Student: The target is an IDEAL domain-containing protein from Domibacillus, with this sequence: MGNKTQFHVGDWVQGETWDKQRIYGYVVKIENPEDITKVYIMDSVNEELIGRMIRVLTKSLQPVLEQEPAEASLEQLIDMALLTKDEEWFEQLSAELRKLKKQYS

The starting design is a helical minibinder of 73 residues: SRRQYRLALIGAPLERMARKYGSPELQRLVDALHEYMEKQGAGEFTPEDEREMQALLVEIAPVARRILREAAQ

Structure prediction before any mutation:
Amino acid sequence: MGNKTQFHVGDWVQGETWDKQRIYGYVVKIENPEDITKVYIMDSVNEELIGRMIRVLTKSLQPVLEQEPAEASLEQLIDMALLTKDEEWFEQLSAELRKLKKQYS
Amino acid sequence: SRRQYRLALIGAPLERMARKYGSPELQRLVDALHEYMEKQGAGEFTPEDEREMQALLVEIAPVARRILREAAQ
Repeated sequence: MGNKTQFHVGDWVQGETWDKQRIYGYVVKIENPEDITKVYIMDSVNEELIGRMIRVLTKSLQPVLEQEPAEASLEQLIDMALLTKDEEWFEQLSAELRKLKKQYS
Repeated sequence: SRRQYRLALIGAPLERMARKYGSPELQRLVDALHEYMEKQGAGEFTPEDEREMQALLVEIAPVARRILREAAQ
């Protein structure tokens, strides 16, 4: 009954909700690996889902190759700072997130 | 929202780091970050929430850095 692909938190996934709405996002919690996975929705044709964390059938999910948007974002740079062990860069990028709220609000 | 999109790009690698290195401390911080991200996606994100989320990111930095530094040794 298990999905051939085991998912882990942080995995990028794609799939469909029960009502056939396409979703793309990453795993935030595996509540029941055989049944229910909680996913943070990064993209969907249903814009109401974007940014929400929803519970979906685990069997409805497929892994996604780790493709990040070609346009580097501040969040991608934070990923890089964490992976390269650059604490000063991470803290600087965190401050930049604060500045981004002025640009978005 | 572009802010939501960019925060997702932070959340995923932090989740992977917490899992890869088995850090309950990082996991708790990432879980807290997700609560703010979910609130932002629901359109209920106040300036106070923004300040608190920023402080949380600053708190995450030394934890993530320590984990990566220890892993490199």

Where does it sit on the target?

Tutor: Its first two helices lie against the target's strands, around W12, Y26, V28, Y40, M42 and M53, and reach the loop at H8 and V9. Every structure here is computed, and every outcome is a prediction from those models rather than a measurement. Each trial makes swaps in the best binder so far, the parent sequence.

Student: Assume R65L is introduced. Is binding predicted to drop?

Tutor: Yes, it's predicted to drop. Binder R65, in helix 3, only grazes target K85, yet with leucine the binder has no reliable placement. That faint contact doesn't explain the loss.

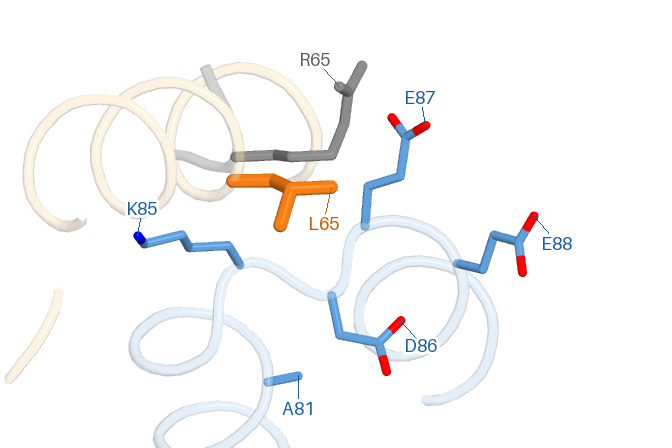
R65L, laid onto the earlier design's pose near target K85, D86 and E88, with the old side chain gray, the new one orange and target residues blue. In every panel, a dashed line is a polar contact in that particular model; only those that persist from model to model count as bonds in the text.

Student: Is G11I with R16L harmful or helpful?

Tutor: Harmful, the prediction says. In helix 1, G11 brushes target Y26, and R16 hydrogen-bonds to the backbone of target G10. The variant's pose is uncertain. Leucine's side chain cannot make that bond, and isoleucine adds bulk, so either could be responsible.

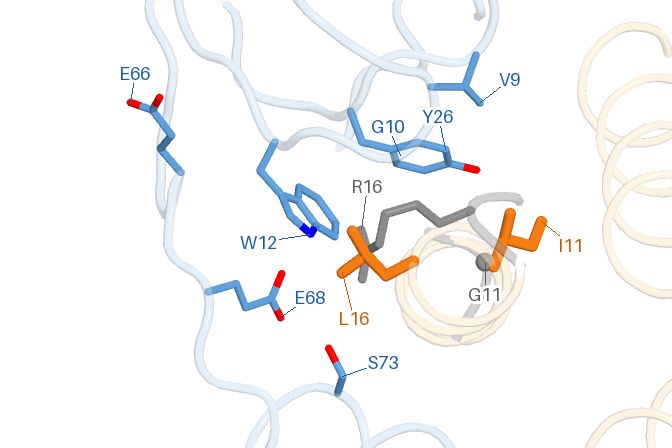
R16L and G11I near target G10, W12 and Y26.

Student: True or false: A12I would boost predicted affinity.

Tutor: False; predicted affinity goes down. Binder A12, in helix 1, rests against target W12 and Y26, and no convincing pose emerges with isoleucine. Those rings probably leave room for a methyl group but not a branched chain.

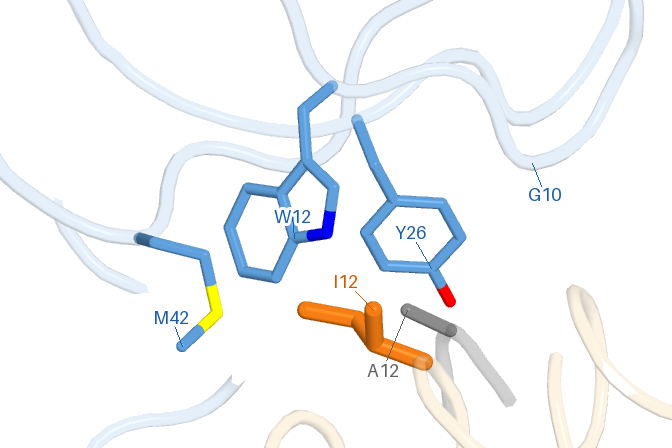
A12I beside target W12 and Y26.

Student: Suppose L9I, L57H and R65W go in together. Is binding expected to drop?

Tutor: Yes, it's expected to drop sharply. Binder L9, in helix 1, touches target W12, M42 and Q76, while L57 and R65 in helix 3 make little or no contact. The variant cannot be placed reliably, and the damage can't be assigned to one swap.

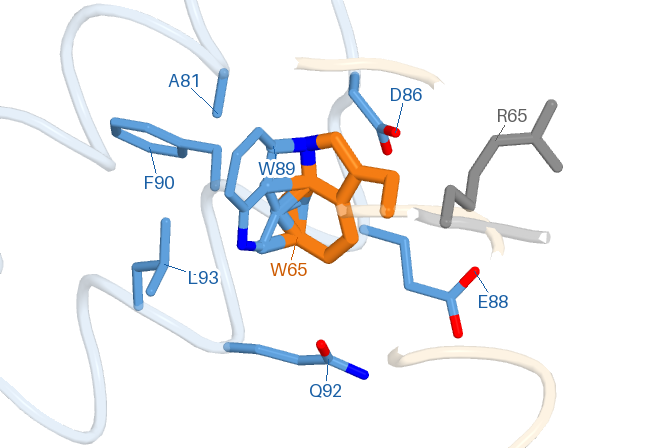
R65W near target D86, E88 and W89.

Student: Are R6Y, I60V and A61Y harmful or helpful?

Tutor: Very harmful, as modelled. R6 in helix 1 just reaches target E75, and I60 and A61 in helix 3 have no stable target partner. The new pose is uncertain. Two bulky tyrosines might disturb folding or docking, but the contacts don't say.

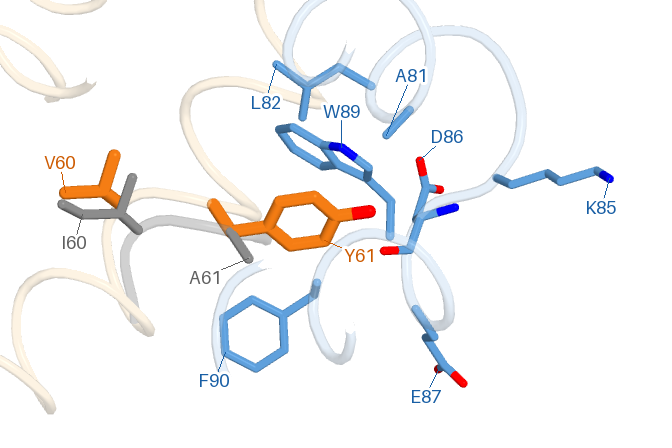
A61Y and I60V near target A81, L82 and W89.

Student: True or false: R3S, A12G and L68E would raise predicted affinity.

Tutor: False; it's predicted to fall. Binder R3 in helix 1 and L68 in helix 3 have no lasting target contact, while A12G removes the methyl lying against target W12 and Y26. That is a plausible cause, though it isn't isolated and the variant has no dependable pose.

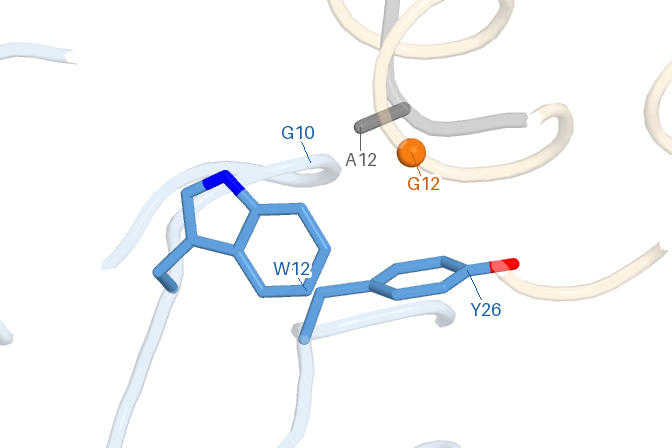
A12G beside target G10, W12 and Y26.

Student: Assume A8T alone. Is binding predicted to drop?

Tutor: Yes, predicted to drop, so the starting design remains the parent sequence. Binder A8, in helix 1, nestles against target Y40 and M42. With threonine the placement becomes doubtful, suggesting too little room for a branched, polar side chain.

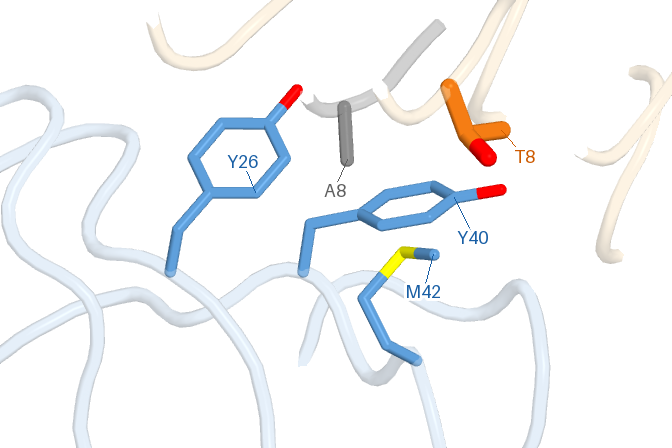
A8T among target Y26, Y40 and M42.

Student: Is E15Y harmful or helpful?

Tutor: Very helpful, by prediction, and this becomes the parent sequence. In helix 1, glutamate touches only target V9, whereas tyrosine spans V9 and V28. An aromatic ring probably suits these nonpolar valines better than a charged group does. Over in helix 3, binder A61 also gains contact with target T84.

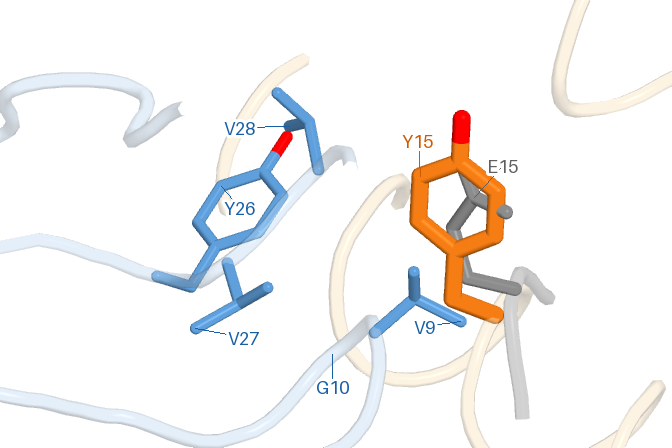
E15Y near target V9, Y26 and V28.

Student: True or false: adding R19W and E38W would boost predicted affinity.

Tutor: False; predicted affinity falls steeply. Binder R19, in helix 1, touches target H8, hydrogen-bonds to V9's backbone and forms a salt bridge with D11. Binder E38, in helix 2, pairs with target K38 and lies against M53. The variant has no trustworthy pose. Tryptophan can replace neither charge pair, which may explain the loss.

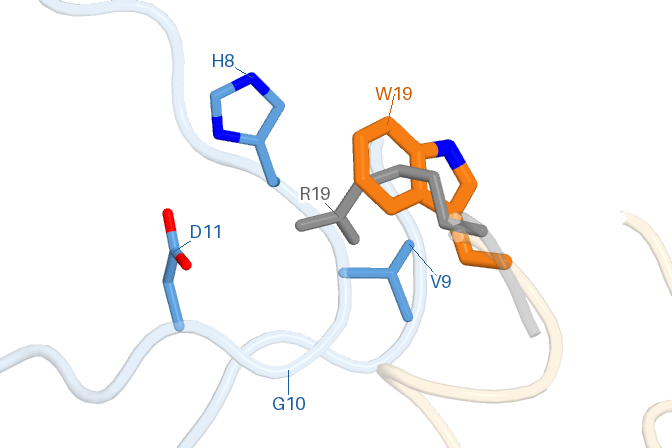
R19W beside target H8, V9 and D11.

Student: Suppose Q4S, M37T and A61Y are introduced. Does computed binding drop?

Tutor: Yes, computed binding drops a long way. Binder Q4 in helix 1 hydrogen-bonds to the backbone of target G51, M37 in helix 2 leans on target Y40, and A61 now sits against target M80, T84 and W89. No clear pose survives. The first two swaps shorten side chains and the third may overcrowd its site, so any could contribute.

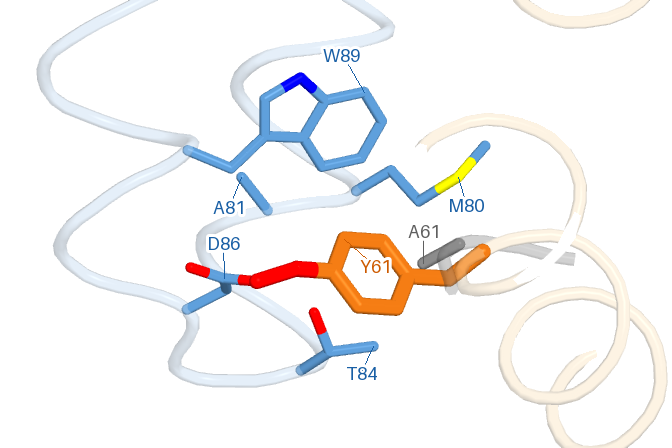
A61Y among target M80, T84 and W89.

Student: Is A8G with E38D harmful or helpful?

Tutor: Helpful, the model suggests, and both join the parent sequence. Binder G8 trades alanine's packing against target Y40 and M42 for a backbone hydrogen bond to Y26. Binder D38 forms its salt bridge with target R52 instead of K38, keeps touching M53, and adds backbone-involving hydrogen bonds with R52 and M53.

Binder Y15 also gains target Y26, and binder H34 gains target Y40, although binder R6 loses its salt bridge to target D79. Smaller residues may let the helices settle closer, but neither swap can take the credit alone.

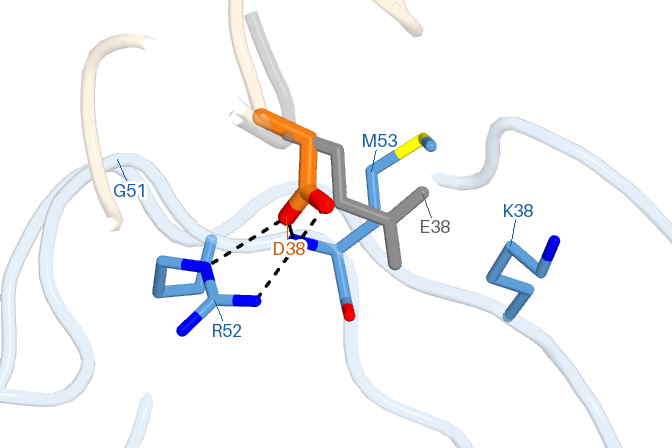
E38D near target K38, R52 and M53.

Student: True or false: A42W would boost predicted affinity.

Tutor: False; predicted affinity stays about level, so the swap isn't kept. At this helix 2 position, alanine and tryptophan both touch target R52. The backbone of binder G41 gains a hydrogen bond to that arginine while binder D38 loses its salt bridge to it, and the changes may cancel.

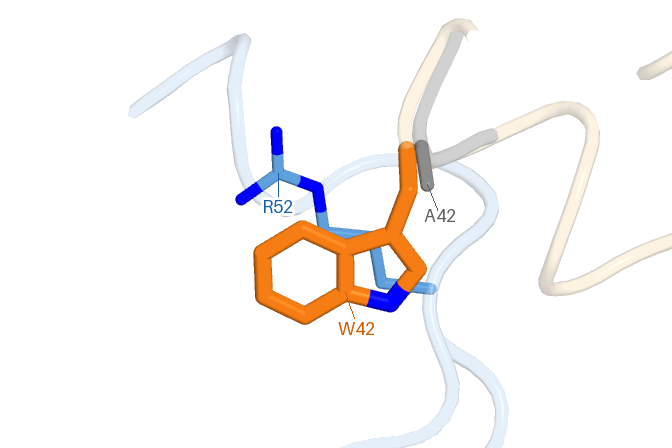
A42W beside target R52.

Student: Assume A42G and R65I. Is binding predicted to drop?

Tutor: Yes, it's predicted to weaken. Binder G42 loses target R52 and only skims I50. Binder R65, which now pairs with target D86 and lies against W89, gives way to an isoleucine touching target L93 and E96. Binder I10 also trades target D79 for Q76. The lost salt bridge and the lost contact at position 42 are both plausible causes.

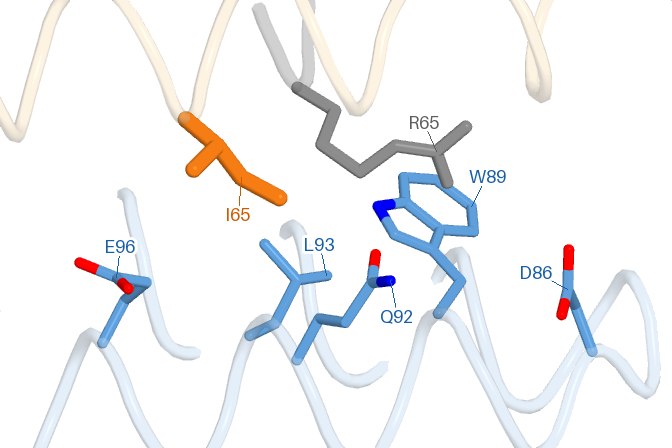
R65I near target D86, W89, L93 and E96.

Student: Is L9K with Q27H harmful or helpful?

Tutor: Neither, going by the prediction, and the parent sequence stands. Binder K9 keeps leucine's contacts with target M42 and Q76, perhaps because lysine's long carbon stem offers similar packing. In helix 2, H27 meets target V9 more fully than glutamine does, with no evident net benefit.

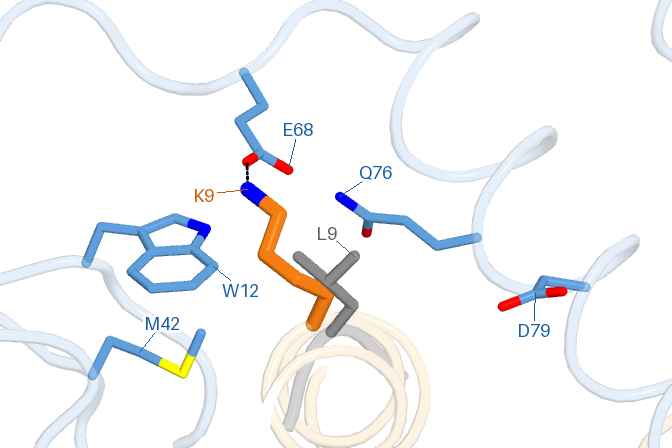
L9K near target W12, M42 and Q76.

Student: True or false: L9I and L14Q would strengthen predicted binding.

Tutor: False; predicted binding is far weaker. Binder I9 keeps target Q76 but loses M42. Also in helix 1, Q14 gives up leucine's contact with target M80 and scarcely reaches L77. Branching near the backbone may fit position 9 poorly, and a polar amide is probably a poor partner for methionine, but their effects aren't separated.

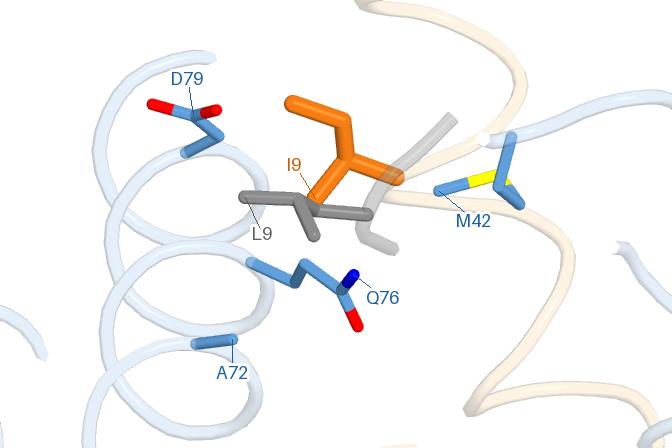
L9I near target M42 and Q76.

Student: Suppose Y5R, I10R and V58I are introduced. Is binding expected to drop?

Tutor: No, it's expected to stay about level, so the parent sequence is unchanged. In helix 1, R5 retains little of tyrosine's contact with target M42. Binder R10 exchanges isoleucine's contacts with target D79 and M80 for packing and a backbone hydrogen bond with Q76, which binder P13 stops touching. In helix 3, V58 only grazes target T84, whereas I58 settles against L83. Gains and losses may offset each other.

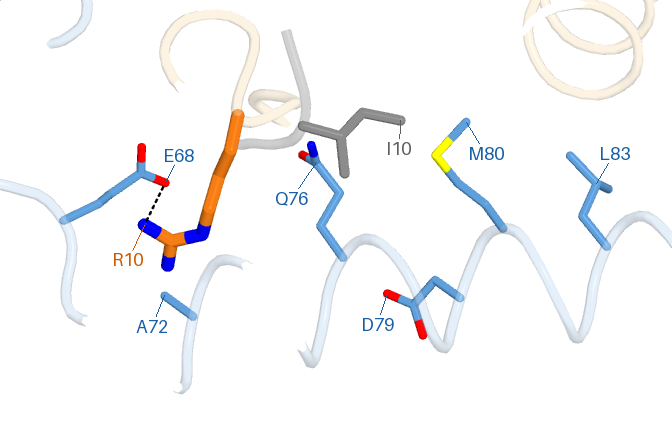
I10R near target Q76, D79 and M80.

Student: Are I10R, P13A and V58I together harmful or helpful?

Tutor: Helpful, as predicted, and all three enter the parent sequence. Here binder R10 keeps isoleucine's contact with target M80, adds Q76 and forms a salt bridge with D79. Binder A13 touches target Q76 as proline does, binder I58 again reaches target L83, and binder L9 regains target W12.

Replacing proline may make helix 1 more regular and help position the arginine. However, this variant also retains binder Y5, unlike the previous trial, so P13A isn't isolated.

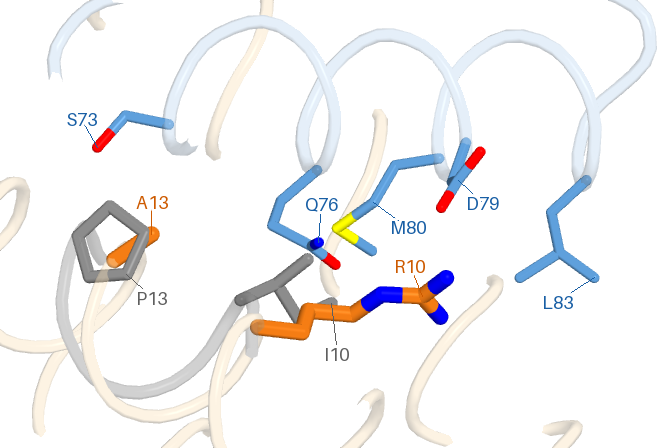
I10R and P13A near target Q76, D79 and M80.

Student: Which design comes out best overall?

Tutor: That last one, carrying A8G, I10R, P13A, E15Y, E38D and V58I. It is predicted to bind far better than the start, with a confidently modelled interface. Its sequence is: SRRQYRLGLRGAALYRMARKYGSPELQRLVDALHEYMDKQGAGEFTPEDEREMQALLIEIAPVARRILREAAQ

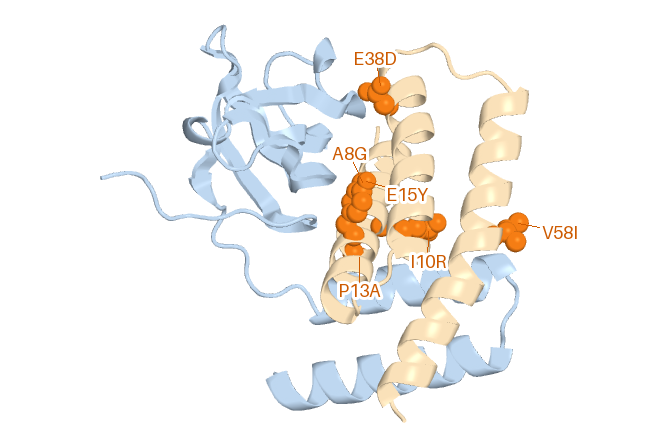
The whole final complex, with the target pale blue, the binder pale orange and side chains that differ from the start as orange spheres.

Student: So what does this target want from a binder?

Tutor: Against the target's strands, the predictions favor small residues where helix 1 comes close: glycine at binder position 8 and alanine at 12. The clearest single gain is tyrosine at 15, which ends up covering target V9, Y26 and V28. Binder Y5, L9, H34 and M37 supply the surrounding packing. At the edges, the favored design has binder R16 and R19 bonding to the target's backbone, with salt bridges from R19 to target D11 and from binder D38 to target R52.

On the target's helical side, it places binder L14 against target M80, binder I58 against target L83, and alanines at 13 and 61. Binder arginines at 6 and 10 pair with target D79, and the one at 65 with target D86 and E88.

The predictions argue against branched side chains at binder positions 8 and 12, and against hydrophobic replacements for R65. From combined swaps, and so less certainly, they also discourage isoleucine at 9, glycine at 12, glutamine at 14, tyrosine at 61, and trading the charged residues at 16, 19 and 38 for hydrophobic bulk.